Client: The target is a deazaflavin-dependent oxidoreductase of the nitroreductase family, from Nonomuraea.

Target sequence: MSNDLVITTVGRKTGRPRTTTHFYGEDRGHLVLVGPGSEAGPHLPGWYRDLMVNPDAEVRVDGRTLRVRAHTARGAERRQLWKKLVAREPVYQRYADAARGEIPVVVLEETA

Starting nanobody sequence: QVQLVESGGGLVQAGGSLRLSCAASGRTFSIDFMGWFRRAPGKEREFVATILWSLGLPFYTDSVKGRFTISRDHAKNTVSLQMNSLRPEDTAVYYCAAVTIRPGYEGYPPYQYWGQGTRVTVSA

Folding the sequences together gives this model.
């Protein structure tokens, strides 16, 4: 799909690179990943768990290759971002409705 | 077909340093990851370090972080492993490995090309 990126994270257990294809959103020039809700199982996806240990990654999107640093949006940042994401793409609300807990919203900031 | 040639192995005392090099030839412009694995006597081959060729993002196994540095020379299709603060447990045959990742692949790189290996011995 045209809304996909490829992210390469540092494997949390092995240090090996892990490559994942994922849909994404965008806010103020930043790429945003929305993690699956708790309905996707008792465990969060590997790419998210990797980023929690090592937030540095490479993304390939729209013919561009970027080095990024991830952070999970929280509090006011998450609320503001979530409102914008759902307004542009209502499917995000359906992901949230299916989840038992708050789904992660991960911001990817281009570094160098 | 990609061919990999390692160099730089040898004998060194614990605490010392060595620099391994691996030159790739053939269809190298398509390589996505290039790096190092090692096989110690009586053990299975293990991951050491690799570099994502596009922007040079490095990856390391935990036991070598802070001691080993992987780097690439994009123009010469060469990857190097600077090994500092060497320990006897770093003794192994070190293999250069490379892979091209097909679009849509998910998971760890399935390395396709391998060198013949270079021996590193770290004496106590």
């Amino acid at each position: 799909m045209s809304n996909d990126l490829v992210i390469t994270t540092v494997g949390r257990k092995t240090g090996r690179p892990r490559t994942t294809t994922h849909f994404y959103g965008e806010d103020r020039g930043h790429l945003v990943l929305v993690g699956p809700g708790s309905e996707a199982g008792p465990h969060l996806p590997g790419w998210y768990r990797d980023l929690m240990v090592n937030p540095d990654a490479e993304v390939r999107v729209d013919g561009r290759t970027l080095r990024v640093r991830a952070h999970t949006a929280r509090g006011a940042e998450r609320r503001q971002l979530w409102k914008k994401l759902v307004a542009r793409e209502p499917v995000y609300q359906r992901y949230a409705d299916a989840a038992r807990g708050e789904i992660p919203v991960v911001v990817l900031e281009e570094t160098a | 077909q990609v061919q990999l040639v390692e160099s730089g192995g040898g004998l060194v005392q614990a605490g010392g340093s060595l620099r391994l090099s691996c030159a790739a030839s053939g269809r190298t412009f398509s390589i996505d990851f290039m790096g190092w694995f090692r096989r110690a006597p009586g053990k299975e081959r293990e991951f050491v370090a690799t570099i994502l060729w596009s922007l040079g993002l490095p990856f390391y196994t935990d036991s070598v972080k802070g001691r080993f540095t992987i780097s690439r020379d994009h123009a010469k299709n060469t990857v190097s492993l600077q090994m500092n603060s060497l320990r006897p447990e770093d003794t192994a045959v070190y293999y250069c490995a490379a892979v091209t990742i097909r679009p849509g692949y998910e998971g760890y790189p399935p390395y396709q090309y391998w060198g013949q290996g270079t021996r590193v011995t770290v004496s106590a």

Consultant: The structures and binding effects here are all model predictions, so experiments might show something different.

Client: The first trial is Pro110Asp, numbering sequentially along each chain. Do you estimate that it improves, impairs or maintains binding?

Consultant: It likely impairs binding. Pro110, in the binder's CDR3 loop, has no stable contact with the target, and with aspartate the complex cannot be placed reliably. Lost contacts don't explain this, though proline may help shape the loop. The starting design remains the reference, our best so far.

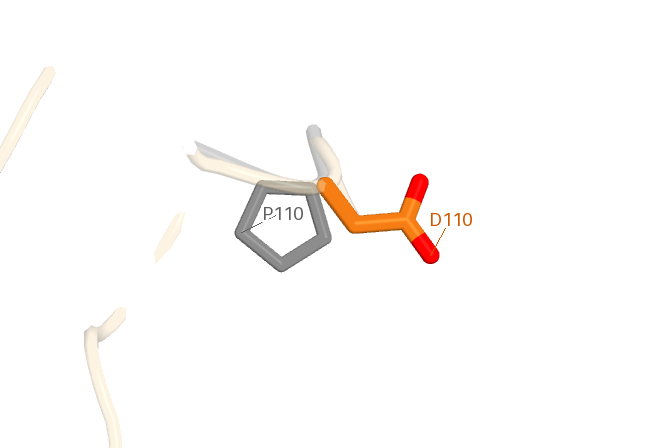
Pro110Asp, with the old side chain gray and the new one orange; target residues, blue in close-ups, are too distant to appear here. The close-ups each come from a single predicted structure, whose polar contacts are dashed; the description keeps to bonds found in a majority of the models.

Client: What is the expected binding outcome of Tyr108Trp?

Consultant: Probably greatly diminished binding. Tyr108 in CDR3 lies against the target's Arg16, Pro17 and Arg18, and hydrogen-bonds to Arg18. The variant has no dependable binding arrangement. Tryptophan is bulkier and lacks the hydroxyl, so it may spoil both fit and bonding. Tyrosine stays.

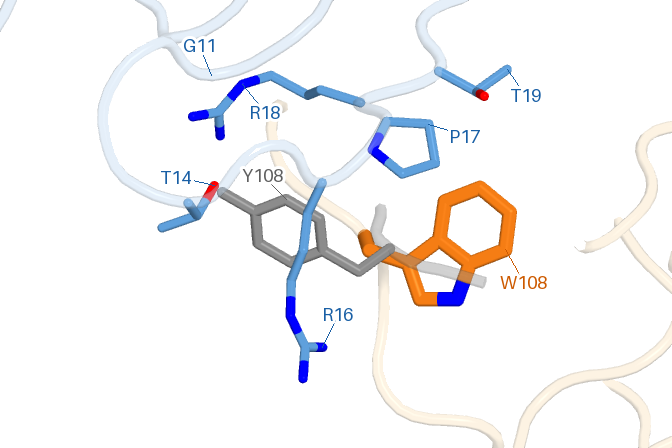
Tyr108Trp beside target Arg16, Pro17 and Arg18.

Client: What verdict would you give Leu52Val for binding the target?

Consultant: Unfavourable; predicted binding goes down. Leu52 in CDR2 rests on target Thr8 and Glu58, and with valine the binder's position becomes uncertain. Valine is also hydrophobic, but it is shorter and may not reach those strand residues. The reference is unchanged.

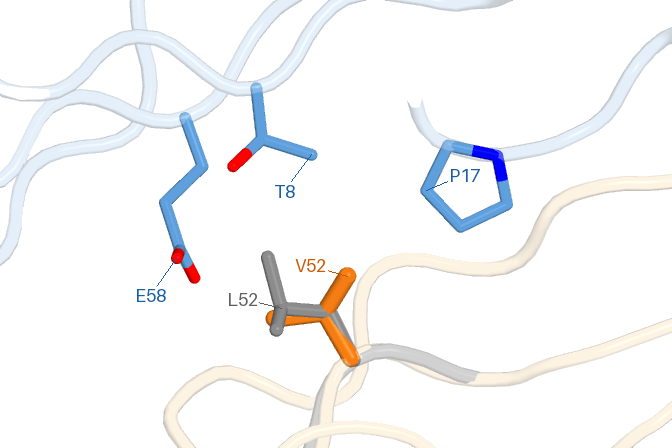
Leu52Val with target Thr8, Pro17 and Glu58.

Client: Evaluate how Leu55Gln, Gly104Met, Tyr108Trp and Pro109Leu together affect this binder.

Consultant: The variant is predicted to underperform the reference badly, so it is dropped. In the reference, Leu55 of CDR2 covers target Thr65, Leu66 and Arg67. In CDR3, Gly104 grazes target Thr21, while Tyr108 and Pro109 meet the strand around target Pro17. No reliable complex emerges after the mutations. Tyr108Trp is harmful alone and could suffice to explain this, but the others' effects can't be separated.

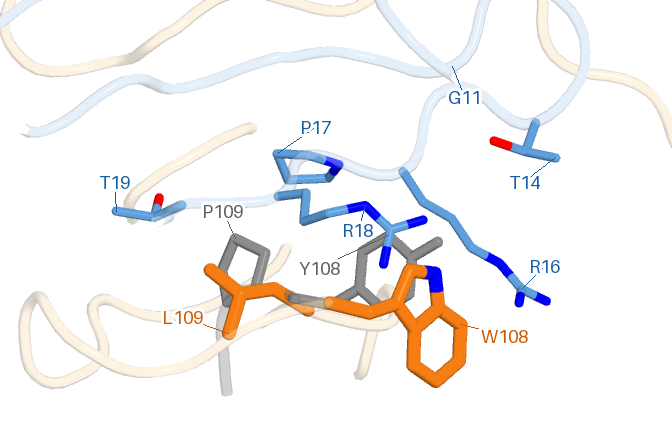
Tyr108Trp and Pro109Leu near target Arg16, Pro17, Arg18 and Thr19.

Client: Does Phe33Met weaken or strengthen the association with the target?

Consultant: It strengthens it greatly in the prediction. Phe33 in CDR1 touches target Thr8 and Pro17, whereas methionine keeps only Pro17, and the binder shifts. Its framework residue Phe47 moves from target Arg16 onto Lys13, Thr14 and Gly15. Binder Thr50 leaves target Pro17, and binder Phe59 leaves target Thr8. A slimmer, flexible side chain plausibly lets the whole face settle better than a rigid ring does. This becomes the reference.

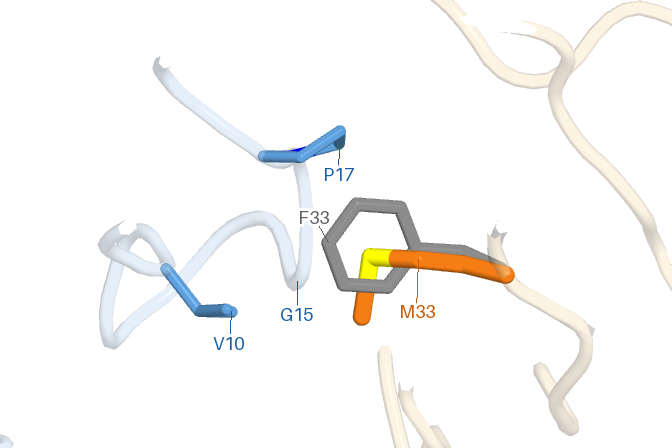
Phe33Met with target Val10, Gly15 and Pro17, the old binder overlaid on the new pose.

Client: On this new background, is Pro110Asp a neutral change as far as binding goes?

Consultant: No, it's predicted to be detrimental. Pro110 now brushes target Arg16, but aspartate forms no lasting contact despite its complementary charge. The binder shifts, with its Phe47 slipping from target Lys13 and Thr14 back to Arg16, and its Thr50 returning to target Pro17. That partial reversal of the previous shift may explain the loss. The reference keeps proline.

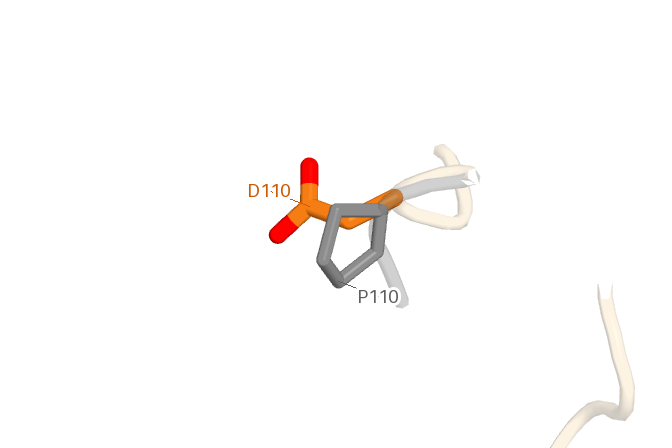
Pro110Asp, the old binder overlaid on the new pose, with no target residue near enough to draw.

Client: Estimate whether Leu55Lys improves, impairs or maintains binding.

Consultant: It is expected to impair binding severely, so leucine stays. Leu55 lies along target Thr65, Leu66 and Arg67, and the lysine variant finds no convincing placement. It probably gives up hydrophobic packing while bringing a positive charge close to that arginine.

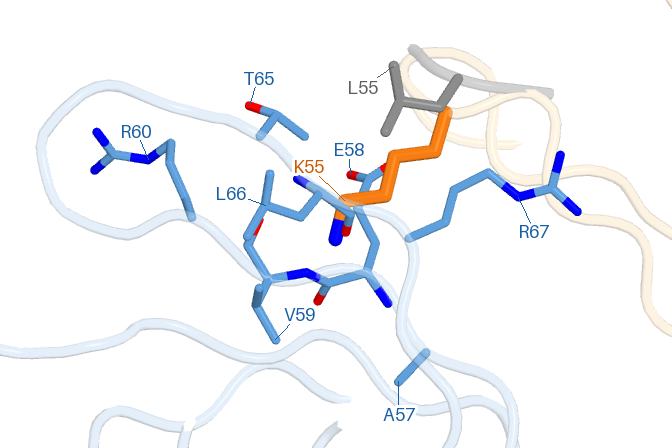
Leu55Lys overlaid on the earlier design's pose, near target Glu58, Thr65, Leu66 and Arg67.

Client: What binding outcome do you expect from Phe59Gly?

Consultant: I expect sharply diminished binding. The ring of Phe59 in CDR2 sits against target Val10, Asn54 and Asp56. With glycine, the model cannot settle on a complex. Removing the side chain presumably empties that patch and may also loosen the binder's backbone. The mutation is discarded.

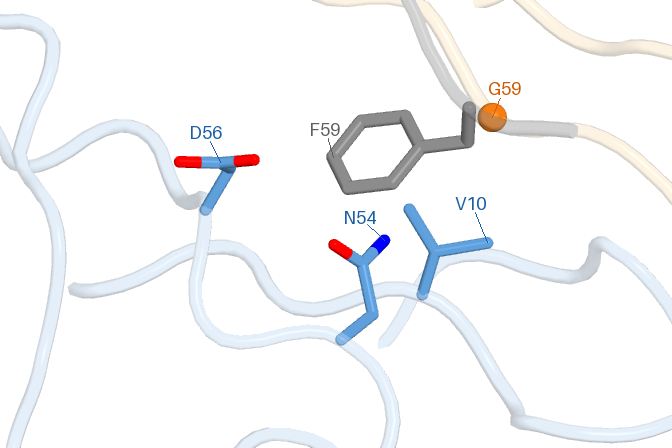
Phe59Gly opposite target Val10, Asn54 and Asp56.

Client: What is your verdict on Ile101Val?

Consultant: Unfavourable; computed binding goes down, and isoleucine is retained. Both side chains at this CDR3 position touch target Pro17, so the contacts don't explain the difference. Valine, a carbon smaller, may fill the space less well.

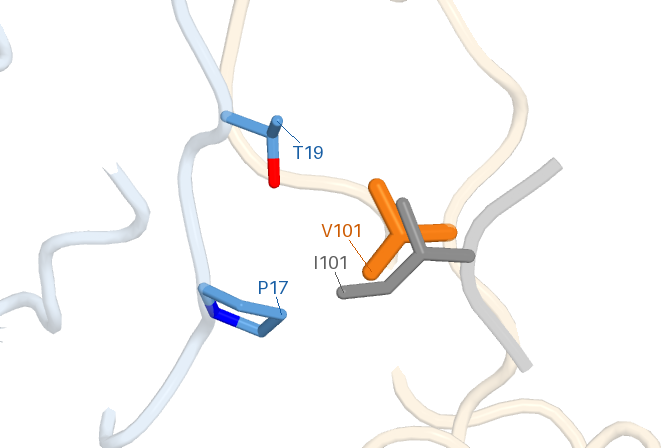
Ile101Val beside target Pro17 and Thr19.

Client: How does Glu106Gln compare with the reference?

Consultant: It is predicted to outperform it. Glu106 in CDR3 has no consistent partner, whereas glutamine rests against target Thr21 and hydrogen-bonds to its backbone. The neutral amide can donate hydrogen bonds as well as accept them, which may suit this strand better than a carboxylate.

Nearby, binder Gly107 gains a backbone pairing with target Thr19. Binder Tyr108 trades its contact with target Asp50 for hydrogen bonds to target Thr14 and Arg16, while binder Leu52 loses target Glu58. Gln106 joins Met33 in the reference.

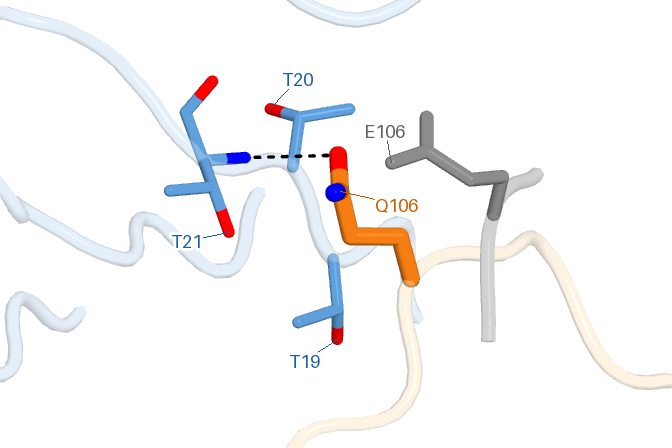
Glu106Gln with target Thr19, Thr20 and Thr21, the old binder overlaid on the new pose.

Client: Does Leu52Trp weaken or strengthen the association?

Consultant: It weakens it greatly, as modelled. Leu52 sits on target Thr8, and tryptophan leaves the binding arrangement unresolved, perhaps because its large ring cannot fit. Since valine also loses ground on the starting background, the site seems to prefer leucine's intermediate size. Leucine remains.

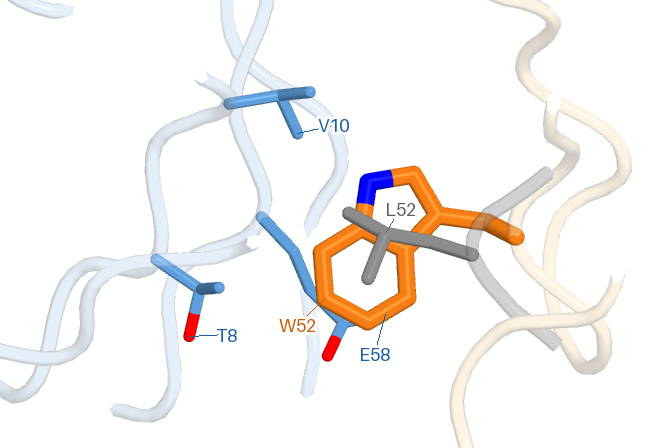
Leu52Trp near target Thr8, Val10 and Glu58.

Client: Is the combination of Leu57Ile, Tyr105His, Pro109Ala and Pro110Asp neutral for binding?

Consultant: No, it's predicted to be beneficial, and all four enter the reference. In CDR2, Leu57 contacts target Asp56 and Ala57, while Ile57 meets target Glu58 and Arg67. In CDR3, Tyr105 only skims target Thr19, but His105 bonds to it through its own backbone. Pro109's packing on target Pro17 and backbone bond to Arg16 give way to a backbone pairing between Ala109 and that proline. Asp110 turns a glancing contact with target Arg16 into a salt bridge.

Binder Ile101 also reaches target Thr19, and binder Tyr108 switches its hydrogen bonds from target Thr14 and Arg16 to Arg18 and Asp50. No single mutation can take the credit. Pro110Asp alone is unfavourable in both earlier trials, so its salt bridge may depend on the accompanying changes, perhaps removal of the adjacent proline.

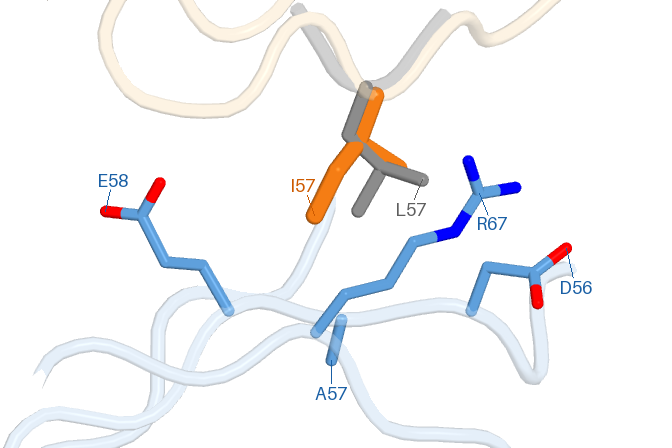
Leu57Ile among target Asp56, Ala57, Glu58 and Arg67.

Client: Would you estimate that Asp110Ser improves, impairs or maintains binding?

Consultant: It likely maintains it, with about the same predicted strength. Serine replaces the salt bridge to target Arg16 with a hydrogen bond, and the backbone of binder Ala109 gains a bond to the same arginine. A negative charge therefore seems dispensable here. With no clear gain, the reference keeps aspartate.

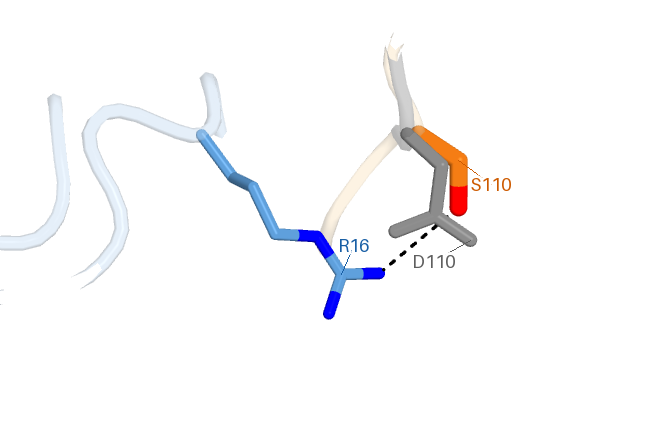
Asp110Ser beside target Arg16.

Client: What is the expected outcome of Met33Phe, Ile57Leu, His105Tyr and Asp110Pro together?

Consultant: Probably much diminished binding, so the reference stands. Phe33 touches target Thr8 and Val10 as well as Pro17, and Leu57 exchanges target Glu58 for Asp56 and Ala57. Tyr105 keeps the backbone bond to target Thr19, but Pro110 forfeits the salt bridge. Binder Leu52 and Leu55 lose target Thr8 and Leu66, respectively. The earlier Phe33Met result makes the restored ring a suspect, despite its wider contacts, although this trial doesn't isolate it.

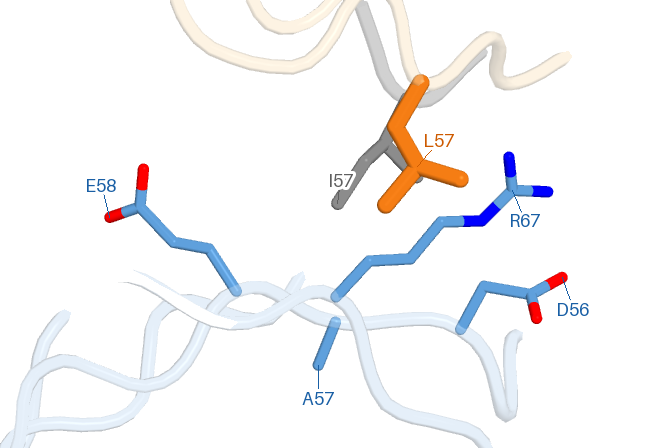
Ile57Leu with target Asp56, Ala57, Glu58 and Arg67.

Client: What verdict would you give Thr50Asp, Ile101His, Gln106Tyr and Asp110Lys?

Consultant: Strongly unfavourable; predicted binding falls a long way, and none is kept. The binder adopts a different pose. Its CDR2 position 50, previously just brushing target Val10 and Gly15, forms a salt bridge with target Arg94. His101 loses isoleucine's hold on target Pro17 and Thr19, and Lys110 lies against target Glu89 instead of Arg16.

Tyr106 still touches target Thr20, adds His22, Pro45 and Trp47, and pairs with the backbone of target Thr21 and Phe23. Those contacts apparently don't compensate. Lost hydrophobic packing and repulsion between lysine and target Arg16 are both possible causes.

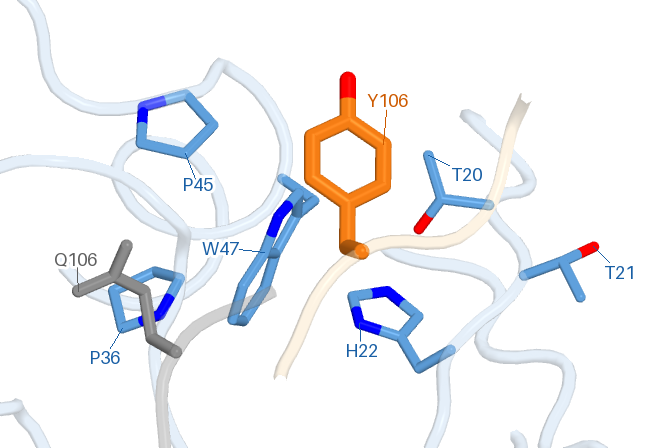
Gln106Tyr near target Thr20, Thr21, His22, Pro45 and Trp47, the old binder overlaid on the new pose.

Client: Evaluate Met33Phe, Leu55Ile, Ile57Leu and His105Tyr against the reference.

Consultant: This variant is expected to underperform by a wide margin and is set aside. Phe33 again spreads onto target Thr8 and Val10, and Leu57 moves to target Asp56 and Ala57. Ile55 keeps target Arg67 but trades Thr65 and Leu66 for Glu58, while Tyr105 preserves its backbone bond. Binder Val99 and Tyr108 both lose target Pro17. Asp110 is still present, so it evidently cannot offset the combined changes.

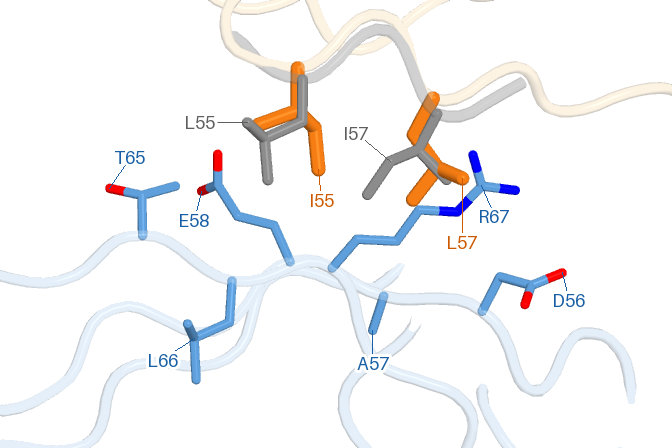
Ile57Leu and Leu55Ile opposite target Asp56 to Glu58 and Thr65 to Arg67.

Client: Does combining Met33Phe, Leu55Ile, Ile57Leu and Asp110Pro weaken or strengthen the association?

Consultant: It weakens it in the prediction, so the reference holds. Phe33, Ile55 and Leu57 make the same contacts as in the previous trial. Pro110 loses the salt bridge to target Arg16, and binder Tyr108 leaves target Pro17 and Asp50, although binder Tyr111 picks up that proline. These three related variants share Met33Phe and Ile57Leu, which suggests a cost from one or both. The contacts don't show why this loss is milder.

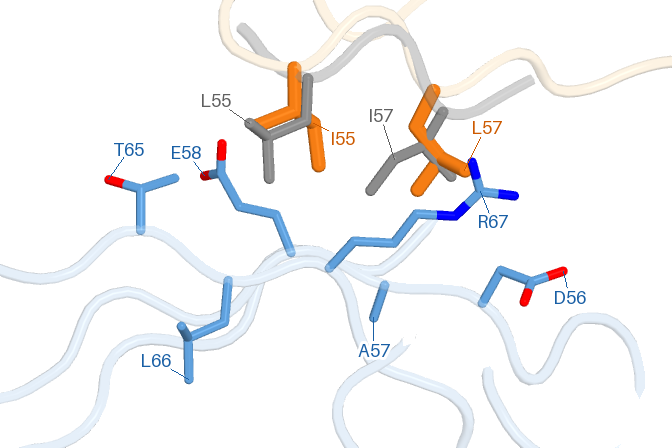
Leu55Ile and Ile57Leu with target Asp56, Ala57, Glu58, Thr65, Leu66 and Arg67.

Client: Which design is best overall?

Consultant: The one carrying Phe33Met, Leu57Ile, Tyr105His, Glu106Gln, Pro109Ala and Pro110Asp. It is predicted to bind far better than the start, and its interface is modelled with confidence.

Final sequence: QVQLVESGGGLVQAGGSLRLSCAASGRTFSIDMMGWFRRAPGKEREFVATILWSLGIPFYTDSVKGRFTISRDHAKNTVSLQMNSLRPEDTAVYYCAAVTIRPGHQGYADYQYWGQGTRVTVSA

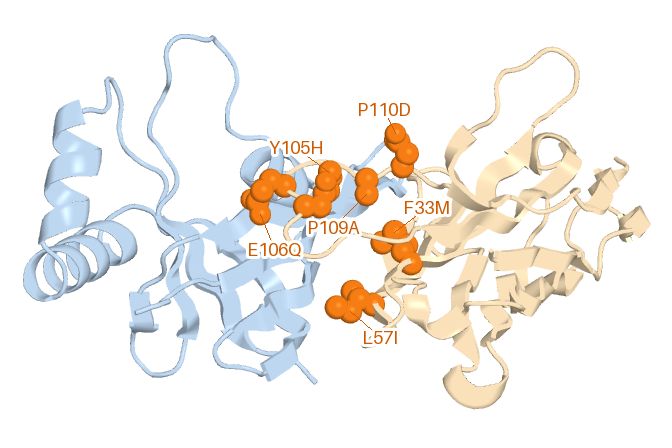
The whole final complex, with the target pale blue, the binder pale orange and side chains that differ from the start as orange spheres.

Client: What does this target want from a binder?

Consultant: The predictions favour a CDR3 that runs along the target strand from Arg16 to Thr21, bonding through the backbones of binder residues 105, 107 and 109. On that loop they prefer isoleucine at 101, a neutral amide at 106 and tyrosine at 108. In the final background, either aspartate or serine at 110 suits target Arg16.

Elsewhere on the binder, they favour flexible methionine at 33 against target Pro17, the one large gain traced to a single mutation. CDR2 supplies hydrophobic packing: Leu52 on target Thr8, Leu55 along target Thr65 to Arg67, Ile57 beside target Glu58, and aromatic Phe59 on target Val10. From the framework, Phe47 covers target Lys13 to Gly15 and Asp62 forms a salt bridge with target Arg12, though neither position is tested by mutation.

The predictions argue against phenylalanine at 33, valine or tryptophan at 52, lysine at 55, glycine at 59 and tryptophan at 108. They also caution against adding a charge just because its opposite is nearby, since Asp110 finds its partner only alongside other mutations.